The target is the Asp23/Gls24 family envelope stress response protein from Exiguobacterium.

Target sequence: MKGVESMSYNLNNADGVVNVSQQVIEVIAGVAVQETEGIAFTQDDSKLQEKQMVKLVKVEDEDGAITVSLSVHIKYGMSIIKTAGKVQERIAQDMENMLAFQPKAVNVRVIGLLKG

Starting antibody Fv, with heavy (HC) and light (LC) chains each numbered sequentially: VH: QVQLVESGGGVVRPGRSLRLSCAASGFTLRNYRINWVRQAPGKGLEWVAYIGLTEGRAYYRDSVKGRFTISRDDSKNTLYLQMNSLRTEDTAVYYCARTLKVEYEGLSLLFGMDVWGLGTTVTVSS VL: DIVMTQSPLSLSVTPGEPASISCRSSQSLRILYGLSALDWYLQKPGHSPQLLIYLASTRASGVPDRFSGSGSGTEYTLKISRVEAEDVGVYYCMQDKRAPYTFGQGTKLEIK

Structure prediction before any mutation:
């Protein structure tokens, strides 16, 4: 909407260019994290606000090549590599499913552990 | 008029191969996600695979992965399903179905199969 | 895989009366904009499936307004306000949130 502070990105797919707001990519990443066992953005994701989400999800655009970067916590005792990999694959699949677009990369930074 | 027409079904023995065709008219097939959906006799619908808008991206149900290959020929506006190592459990009517492009809040979302063919029957029996 | 469960599996309705079919998913079907990736299909006897509802509540082109869809998260409902003879067939819900896409078992609707 007019006057809304948002960043947007041009996605290239078979139909040409689709303009996608950062909020769209944040929601896709958010759903992927919420629906993957053993991972969260914070100890209590129910309290996250939009401004905090921007710090935890970064989107980079290099001439239509999109990189999505996440900062997450993983449950103590779970494989960090396997859990992060599930989220990476989930985000890529959801972007393909909804937008017909594959990101160049999905980077996951593990910044802490969830207490189990 | 938007239309999908399947062909290539038949009766084959287990272990053999078939190739199904799905010819599109009234639209450019490569611009849409196209699904294969099957229905065993007296049973419900079962999604099999789709090919995405860009070449090389296809998704399959686990029970056919490695045996079935979805592909398309843009010059013929036709989708193919190569079915190898067929099993009796693959017996079904096979439909191709186009995914709708839905405009919502400035995005083109891909949800709903709005155009279906009439189906082609595959029977795998000894 | 997301499991889709329909109820009832069979429904017998007097013409002119309402009908309601429920669909439950094993995981949330929520996507962007508060939308849900849930479709409803009707397969009339001897015919290919046809799309009735997509995104949980949006009627497909040409579908009569007596059909409506609702629900969110993991619970969805298809309602027919007044059943007509042409509504006979098998109704399927399907999630298209994530491949592999999955259908419910189907609900056979018959006229009493």
């Amino acid at each position: 909407m007019k006057g809304v502070e948002s960043m947007s990105y041009n996605l290239n797919n078979a139909d040409g260019v689709v303009n996608v707001s950062q909020q769209v990519i944040e929601v896709i990443a958010g759903v992927a994290v919420q629906e993957t066992e053993g991972i969260a953005f914070t100890q209590d994701d129910s309290k996250l606000q939009e401004k905090q989400m921007v710090k935890l999800v970064k989107v980079e655009d290099e001439d239509g090549a999109i990189t999505v970067s996440l900062s997450v916590h993983i449950k103590y005792g779970m494989s960090i590599i396997k859990t992060a990999g599930k989220v990476q694959e989930r985000i890529a699949q959801d972007m393909e499913n909804m937008l017909a677009f594959q990101p160049k990369a999905v980077n996951v930074r593990v910044i802490g552990l969830l207490k189990g | 008029q938007v239309q999908l027409v399947e062909s290539g079904g038949g009766v084959v023995r287990p272990g053999r191969s078939l190739r199904l065709s799905c010819a599109a008219s009234g639209f450019t097939l490569r611009n849409y996600r196209i699904n294969w959906v099957r229905q065993a006799p007296g049973k419900g619908l079962e999604w099999v695979a789709y090919i995405g808008l860009t070449e090389g991206r296809a998704y399959y149900r686990d029970s056919v992965k490695g045996r079935f290959t979805i592909s398309r020929d843009d010059s013929k506006n036709t989708l193919y399903l190569q079915m190898n190592s067929l099993r009796t459990e693959d017996t079904a009517v096979y439909y191709c179905a186009r995914t709708l492009k839905v405009e919502y809040e400035g995005l083109s979302l891909l949800f709903g199969m709005d155009v279906w063919g009439l189906g082609t029957t595959v029977t795998v029996s000894s | 895989d997301i499991v889709m469960t329909q109820s009832p599996l069979s429904l017998s309705v007097t013409p002119g009366e309402p009908a309601s079919i429920s669909c439950r998913s094993s995981q949330s079907l929520r996507i962007l904009y508060g939308l849900s990736a849930l479709d409803w299909y009707l397969q009339k006897p001897g015919h290919s499936p046809q799309l009735l509802i997509y995104l949980a509540s949006t009627r497909a082109s040409g579908v009569p307004d007596r059909f409506s869809g609702s629900g969110s998260g993991t619970e969805y409902t298809l309602k027919i306000s007044r059943v007509e003879a042409e509504d006979v067939g098998v109704y399927y819900c399907m999630q298209d949130k994530r491949a592999p896409y999955t259908f419910g078992q189907g609900t056979k609707l018959e006229i009493k």

All structures and binding effects described here are computed, not measured.

The first design carries LC Ser28Tyr in CDR-L1, where the serine only grazes target Glu35. This binder is predicted to be comparable to the starting Fv, which remains the reference, or best design so far. The tyrosine also just brushes Glu35, so its ring appears to add little.

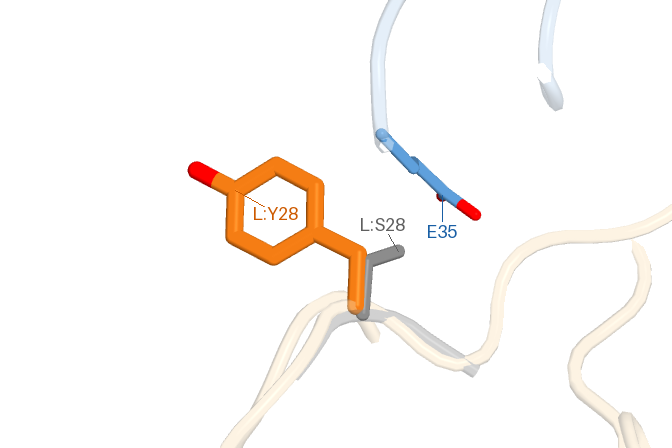
LC Ser28Tyr near target Glu35, with the old side chain in gray, the new one in orange and the target in blue. Throughout, dashed lines are the polar contacts of just the one model drawn; a bond that most other predictions lack is treated as absent in the text.

In HC Phe111Trp/LC Arg30Thr, the original CDR-H3 phenylalanine rests against target Met98, and the CDR-L1 arginine hydrogen-bonds to target Gln34. Predicted binding is probably indistinguishable from the reference, and the pair is not kept. The pose shifts: the tryptophan contacts target Asn97 and Met98, while the threonine finds no lasting partner. HC Arg33 trades its bonds to the target backbone for a salt bridge with target Glu96, so gains and losses may cancel.

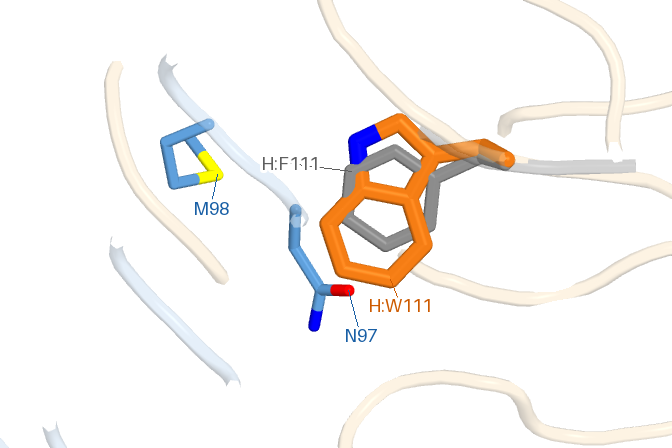
HC Phe111Trp with target Asn97 and Met98, the old binder superposed on the new pose.

HC Arg33Tyr/LC Arg30Gln replaces the same LC arginine and a CDR-H1 arginine that hydrogen-bonds to target Asn97 and the Glu96–Asn97 backbone. The model predicts severely impaired binding. No reliable pose emerges. A rigid ring may suit this polar HC site poorly, although the substitutions cannot be separated.

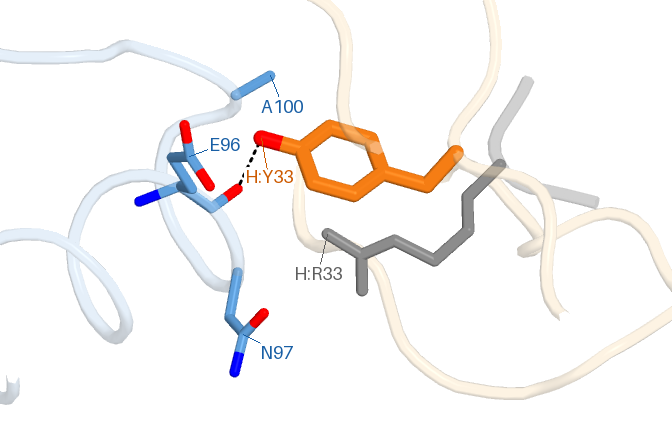
HC Arg33Tyr with target Glu96, Asn97 and Ala100.

HC Gly52His/LC Ile31Trp enlarges a CDR-H2 glycine that skims target Glu96 and a CDR-L1 isoleucine lying against target Met98. Predicted affinity declines steeply from the reference. The complex cannot be modelled with confidence, and crowding at either site is a possible cause.

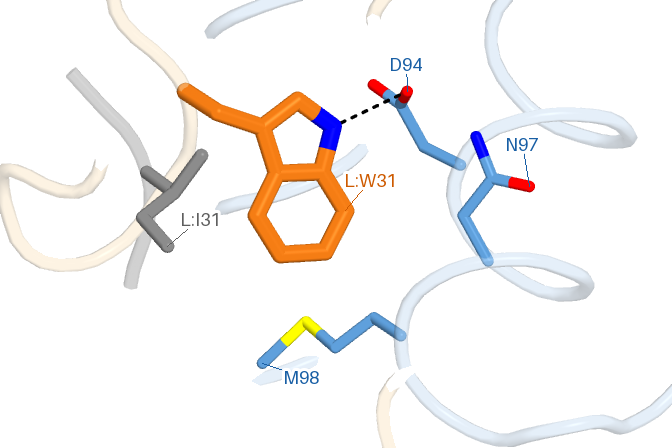
LC Ile31Trp with target Asp94, Asn97 and Met98.

HC Arg33Lys/LC Lys97Asp changes the arginine at target Glu96 and Asn97, along with a CDR-L3 lysine that forms a salt bridge with target Glu35 and a backbone hydrogen bond to target Asn97. This binder is predicted to be stronger and becomes the reference. In a shifted pose, HC Lys33 keeps a bond to target Asn97, the HC Leu53 backbone bonds to target Glu96, and HC Ser108 and Leu109 engage target Met98. HC Tyr59 and LC Asp96 lose earlier contacts. The new aspartate lies near the like-charged Glu35, so the benefit may come from the overall repositioning, and neither substitution can be credited alone.

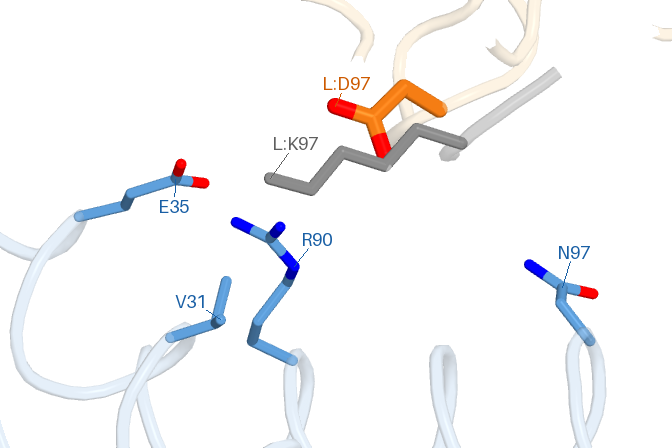
LC Lys97Asp with target Val31, Glu35, Arg90 and Asn97.

HC Lys33Leu/Arg57Leu replaces the lysine bonded to target Asn97 and a CDR-H2 arginine resting on target Gln102. The pair is expected to bind far more loosely than the reference. No dependable pose is obtained, but a leucine side chain cannot supply the lysine's hydrogen bond, which may contribute.

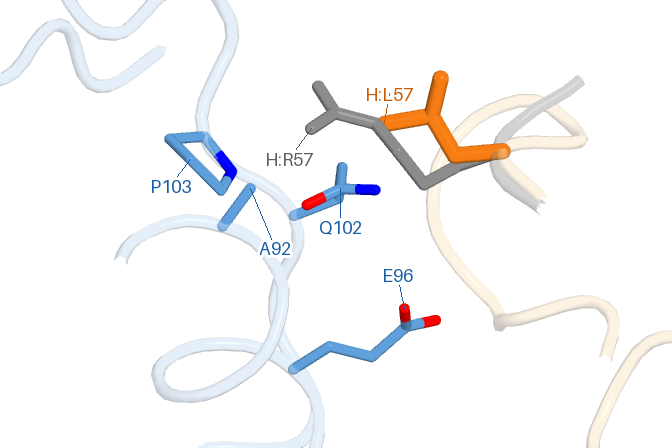
HC Arg57Leu with target Ala92, Glu96, Gln102 and Pro103, the variant superposed on the earlier pose.

HC Leu53Asn/LC Tyr101Asn alters the CDR-H2 leucine whose backbone bonds to target Glu96 and a CDR-L3 tyrosine that hydrogen-bonds to target Asn97. Modelled binding is greatly impaired, and the binder's placement is uncertain. Asparagine may be too short to replace the tyrosine, or too polar to replace the leucine.

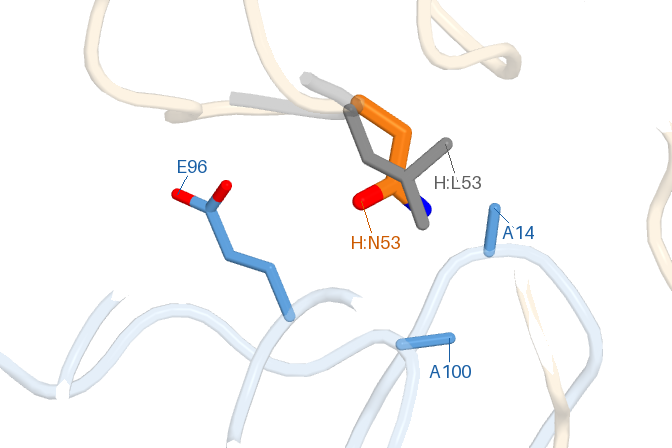
HC Leu53Asn with target Ala14, Glu96 and Ala100.

HC Leu53Trp/Tyr59Phe changes that leucine and a CDR-H2 tyrosine that contacts target Gln93 and bonds to its backbone. Computed affinity falls far below the reference. Without a credible pose, the bulk of tryptophan and the missing tyrosine hydroxyl both remain possible explanations.

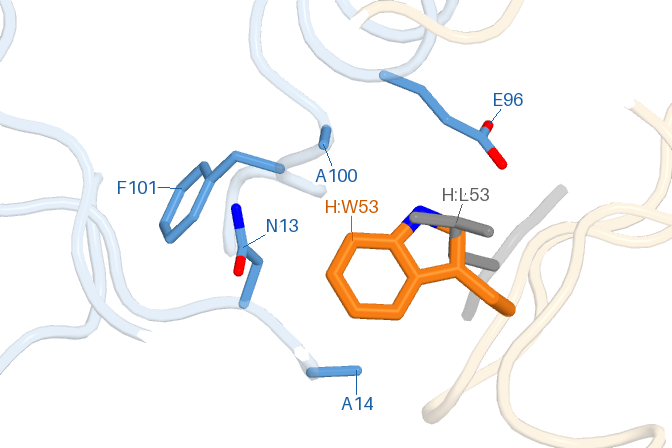
HC Leu53Trp with target Asn13, Ala14, Glu96, Ala100 and Phe101.

HC Arg57Tyr/Leu110Thr replaces the arginine at target Gln102 and a CDR-H3 leucine nestled against target Glu96, Asn97 and Ala100, with a main-chain bond to Asn97. This binder is predicted to be much weaker than the reference. Its pose is unresolved, but a small, polar threonine would plausibly cover that surface less well.

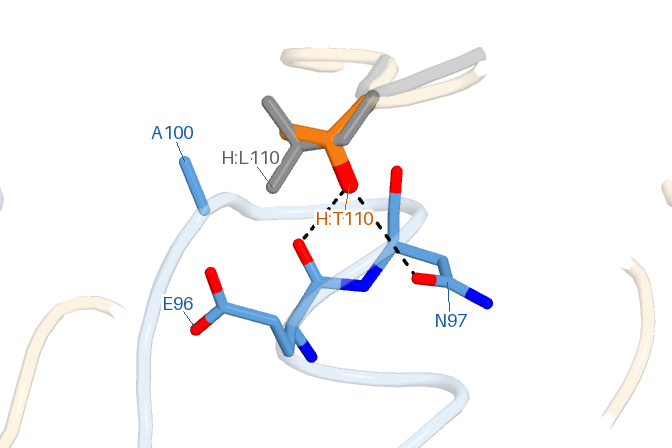
HC Leu110Thr with target Glu96, Asn97 and Ala100.

HC Lys33Gly/LC Leu32Phe changes the lysine at target Asn97 and a CDR-L1 leucine that meets target Val27 and Met98. The prediction points to far looser binding, with no trustworthy pose. Glycine removes the bonding side chain, and phenylalanine may overfill the hydrophobic patch. Either could be responsible.

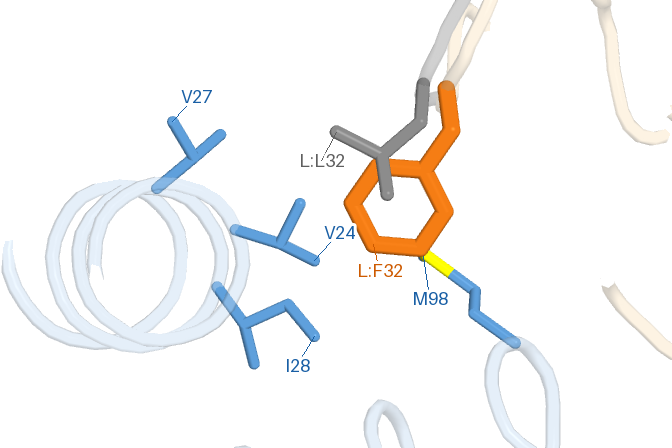
LC Leu32Phe with target Val24, Val27, Ile28 and Met98, the variant superposed on the earlier pose.

HC Leu53Ile/Leu110His substitutes two leucines, the first bonded through its backbone to target Glu96 and the second lying against target Glu96, Asn97 and Ala100. The model indicates strongly impaired binding and yields no reliable complex. A polar histidine ring may fit poorly in place of leucine, though this pair alone cannot establish that.

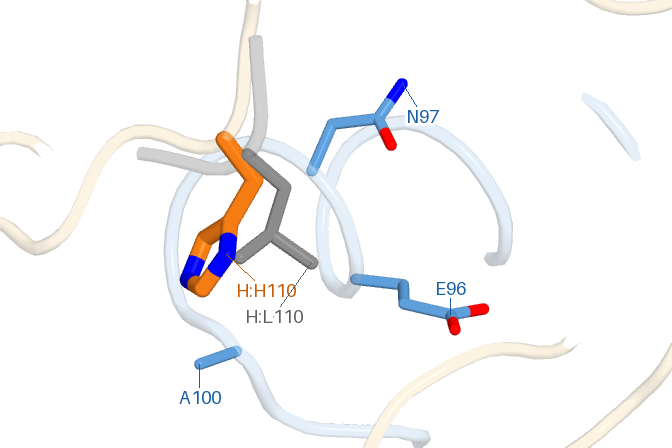
HC Leu110His with target Glu96, Asn97 and Ala100.

HC Leu109Tyr changes a single CDR-H3 residue that leans on target Met98. Predicted affinity declines from the reference. The tyrosine still contacts Met98, and HC Leu107 gains contact with target Leu99, but HC Ser108 loses its main-chain bond to Met98. The larger ring probably disturbs the loop's backbone alignment.

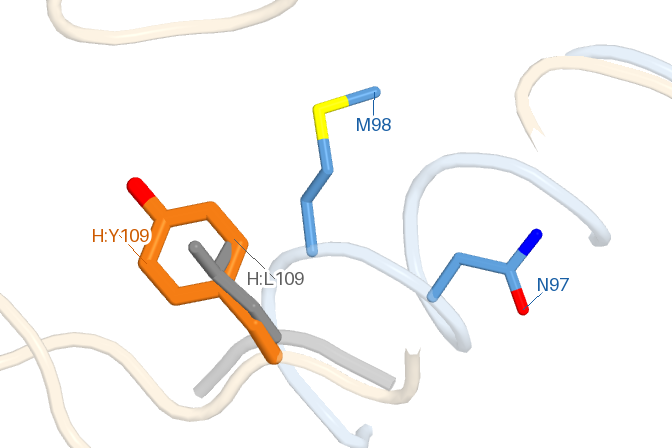
HC Leu109Tyr with target Asn97 and Met98.

HC Leu53Ile/Glu103Arg alters the leucine at target Glu96 and a CDR-H3 glutamate with no persistent target contact. This binder is predicted to be stronger and becomes the reference. The isoleucine keeps the backbone bond and adds packing against target Glu96 and Ala100, while the arginine only skims target Val17 and Val18. Closer packing, the charge reversal or both may help. Since isoleucine is accommodated here, histidine is the likelier cause of the loss with HC Leu53Ile/Leu110His.

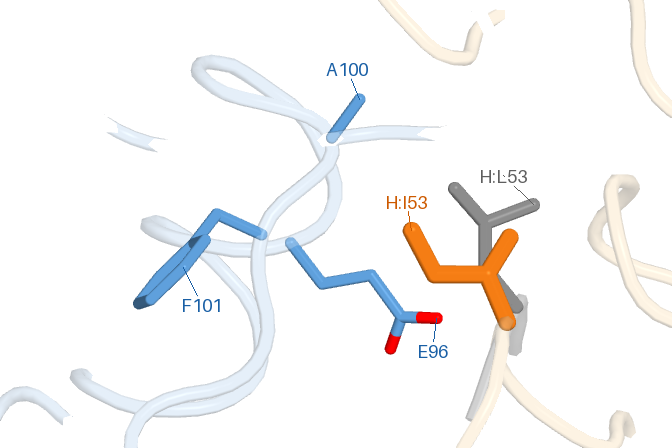
HC Leu53Ile with target Glu96, Ala100 and Phe101.

HC Glu55Gly removes a CDR-H2 side chain that has no stable partner on the target. Expected binding is probably indistinguishable from the reference, which is retained. The glycine grazes target Gln102, and HC Ser108 loses its packing against target Ala100. The glutamate seems to contribute little.

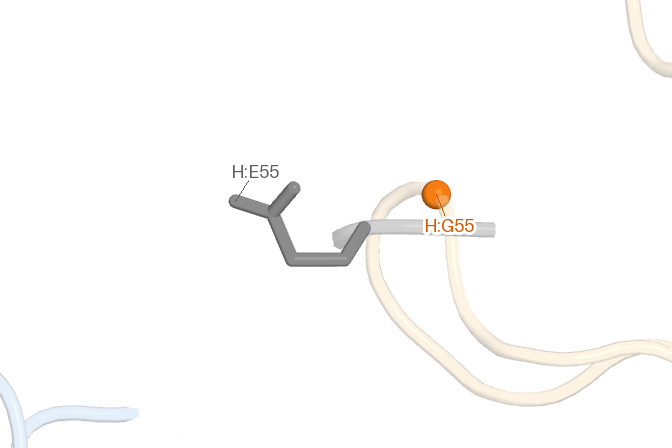
HC Glu55Gly, with no target residue near enough to be drawn.

HC Arg57Lys replaces an arginine that, in the current reference, lies against target Ala92. Modelled binding is essentially unaltered, and the substitution is not kept. The lysine contacts target Gln102 instead, while HC Ile53 and Ser108 lose some packing. Either long, basic side chain appears acceptable.

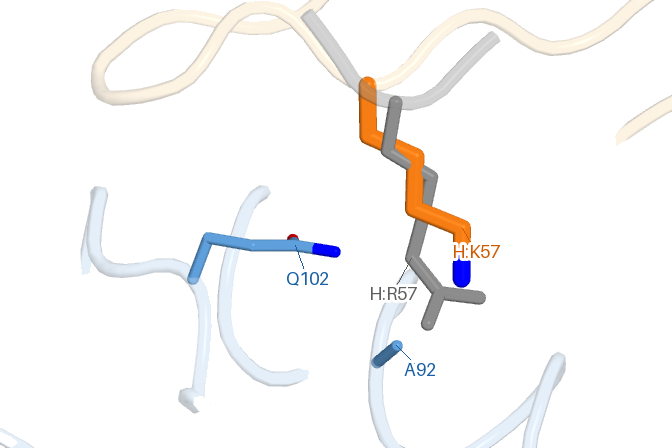
HC Arg57Lys with target Ala92 and Gln102.

HC Ser108Asp/LC Ile31Pro changes a CDR-H3 serine whose backbone pairs with that of target Met98, Leu99 and Ala100, together with the isoleucine on Met98. Computed affinity drops sharply from the reference, and no pose is well defined. A charge close to the target backbone could be costly, as could a proline that reshapes CDR-L1.

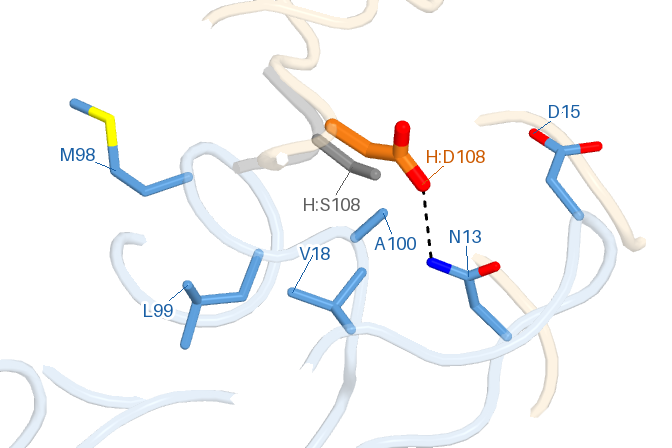
HC Ser108Asp with target Asn13, Asp15, Val18, Met98, Leu99 and Ala100.

LC Asp97Tyr replaces the aspartate introduced earlier, now only marginally in contact with target Arg90, Asp94 and Asn97. This binder is predicted to be stronger and becomes the reference. The tyrosine both hydrogen-bonds to and lies against target Glu35 and Arg90. Its neutral hydroxyl can donate and accept hydrogen bonds, which probably suits these oppositely charged helix residues, while its ring adds packing.

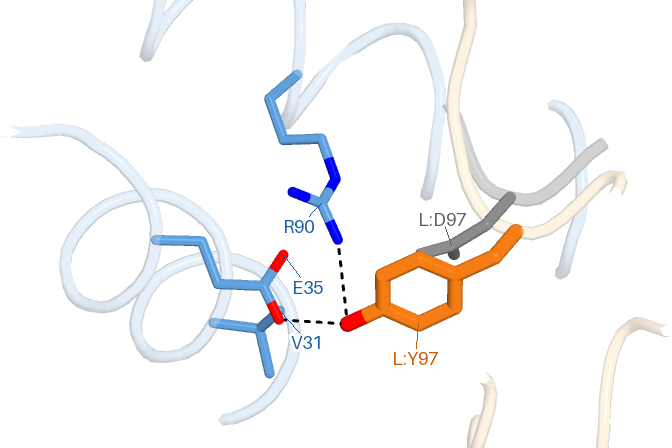
LC Asp97Tyr with target Val31, Glu35 and Arg90.

The best design overall carries HC Arg33Lys/Leu53Ile/Glu103Arg and LC Lys97Tyr relative to the start. It is predicted to bind far better than the starting Fv, with a confidently modelled interface.

Final sequence: VH: QVQLVESGGGVVRPGRSLRLSCAASGFTLRNYKINWVRQAPGKGLEWVAYIGITEGRAYYRDSVKGRFTISRDDSKNTLYLQMNSLRTEDTAVYYCARTLKVRYEGLSLLFGMDVWGLGTTVTVSS VL: DIVMTQSPLSLSVTPGEPASISCRSSQSLRILYGLSALDWYLQKPGHSPQLLIYLASTRASGVPDRFSGSGSGTEYTLKISRVEAEDVGVYYCMQDYRAPYTFGQGTKLEIK

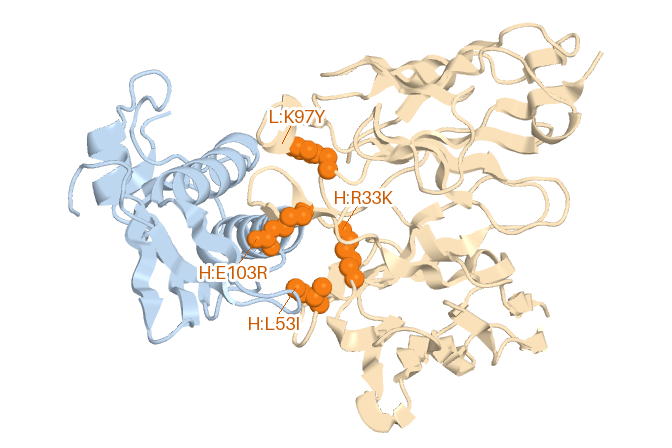
The final complex, with the target in pale blue, the binder in pale orange and side chains that differ from the start as orange spheres.

The predictions favor a binder centered on target Glu96 to Ala100, where a helix runs into a loop. Target Asn97 takes hydrogen bonds from HC Lys33 and LC Tyr101, suggesting a need for long, polar side chains. Target Met98 is surrounded by hydrophobic HC Leu109 and Phe111 and LC Ile31 and Leu32. Aliphatic HC Ile53 and Leu110 cover target Glu96 and Ala100, and the small HC Ser108 pairs with the target backbone. Further out, tyrosine is favored at LC position 97, facing target Glu35 and Arg90, while HC Tyr59 bonds to the target helix and HC Lys101 forms a salt bridge with target Asp15.

The substitutions tried at LC position 28 and HC positions 55 and 57 on their own make little predicted difference, whereas tyrosine at HC position 109 is disfavored. On the weaker evidence of paired substitutions, the predictions also argue against losing the basic residue at HC 33, placing polar or charged replacements at HC 53, 108 or 110, shortening LC Tyr101, and introducing rings at HC 52 or 53 or LC 31 or 32.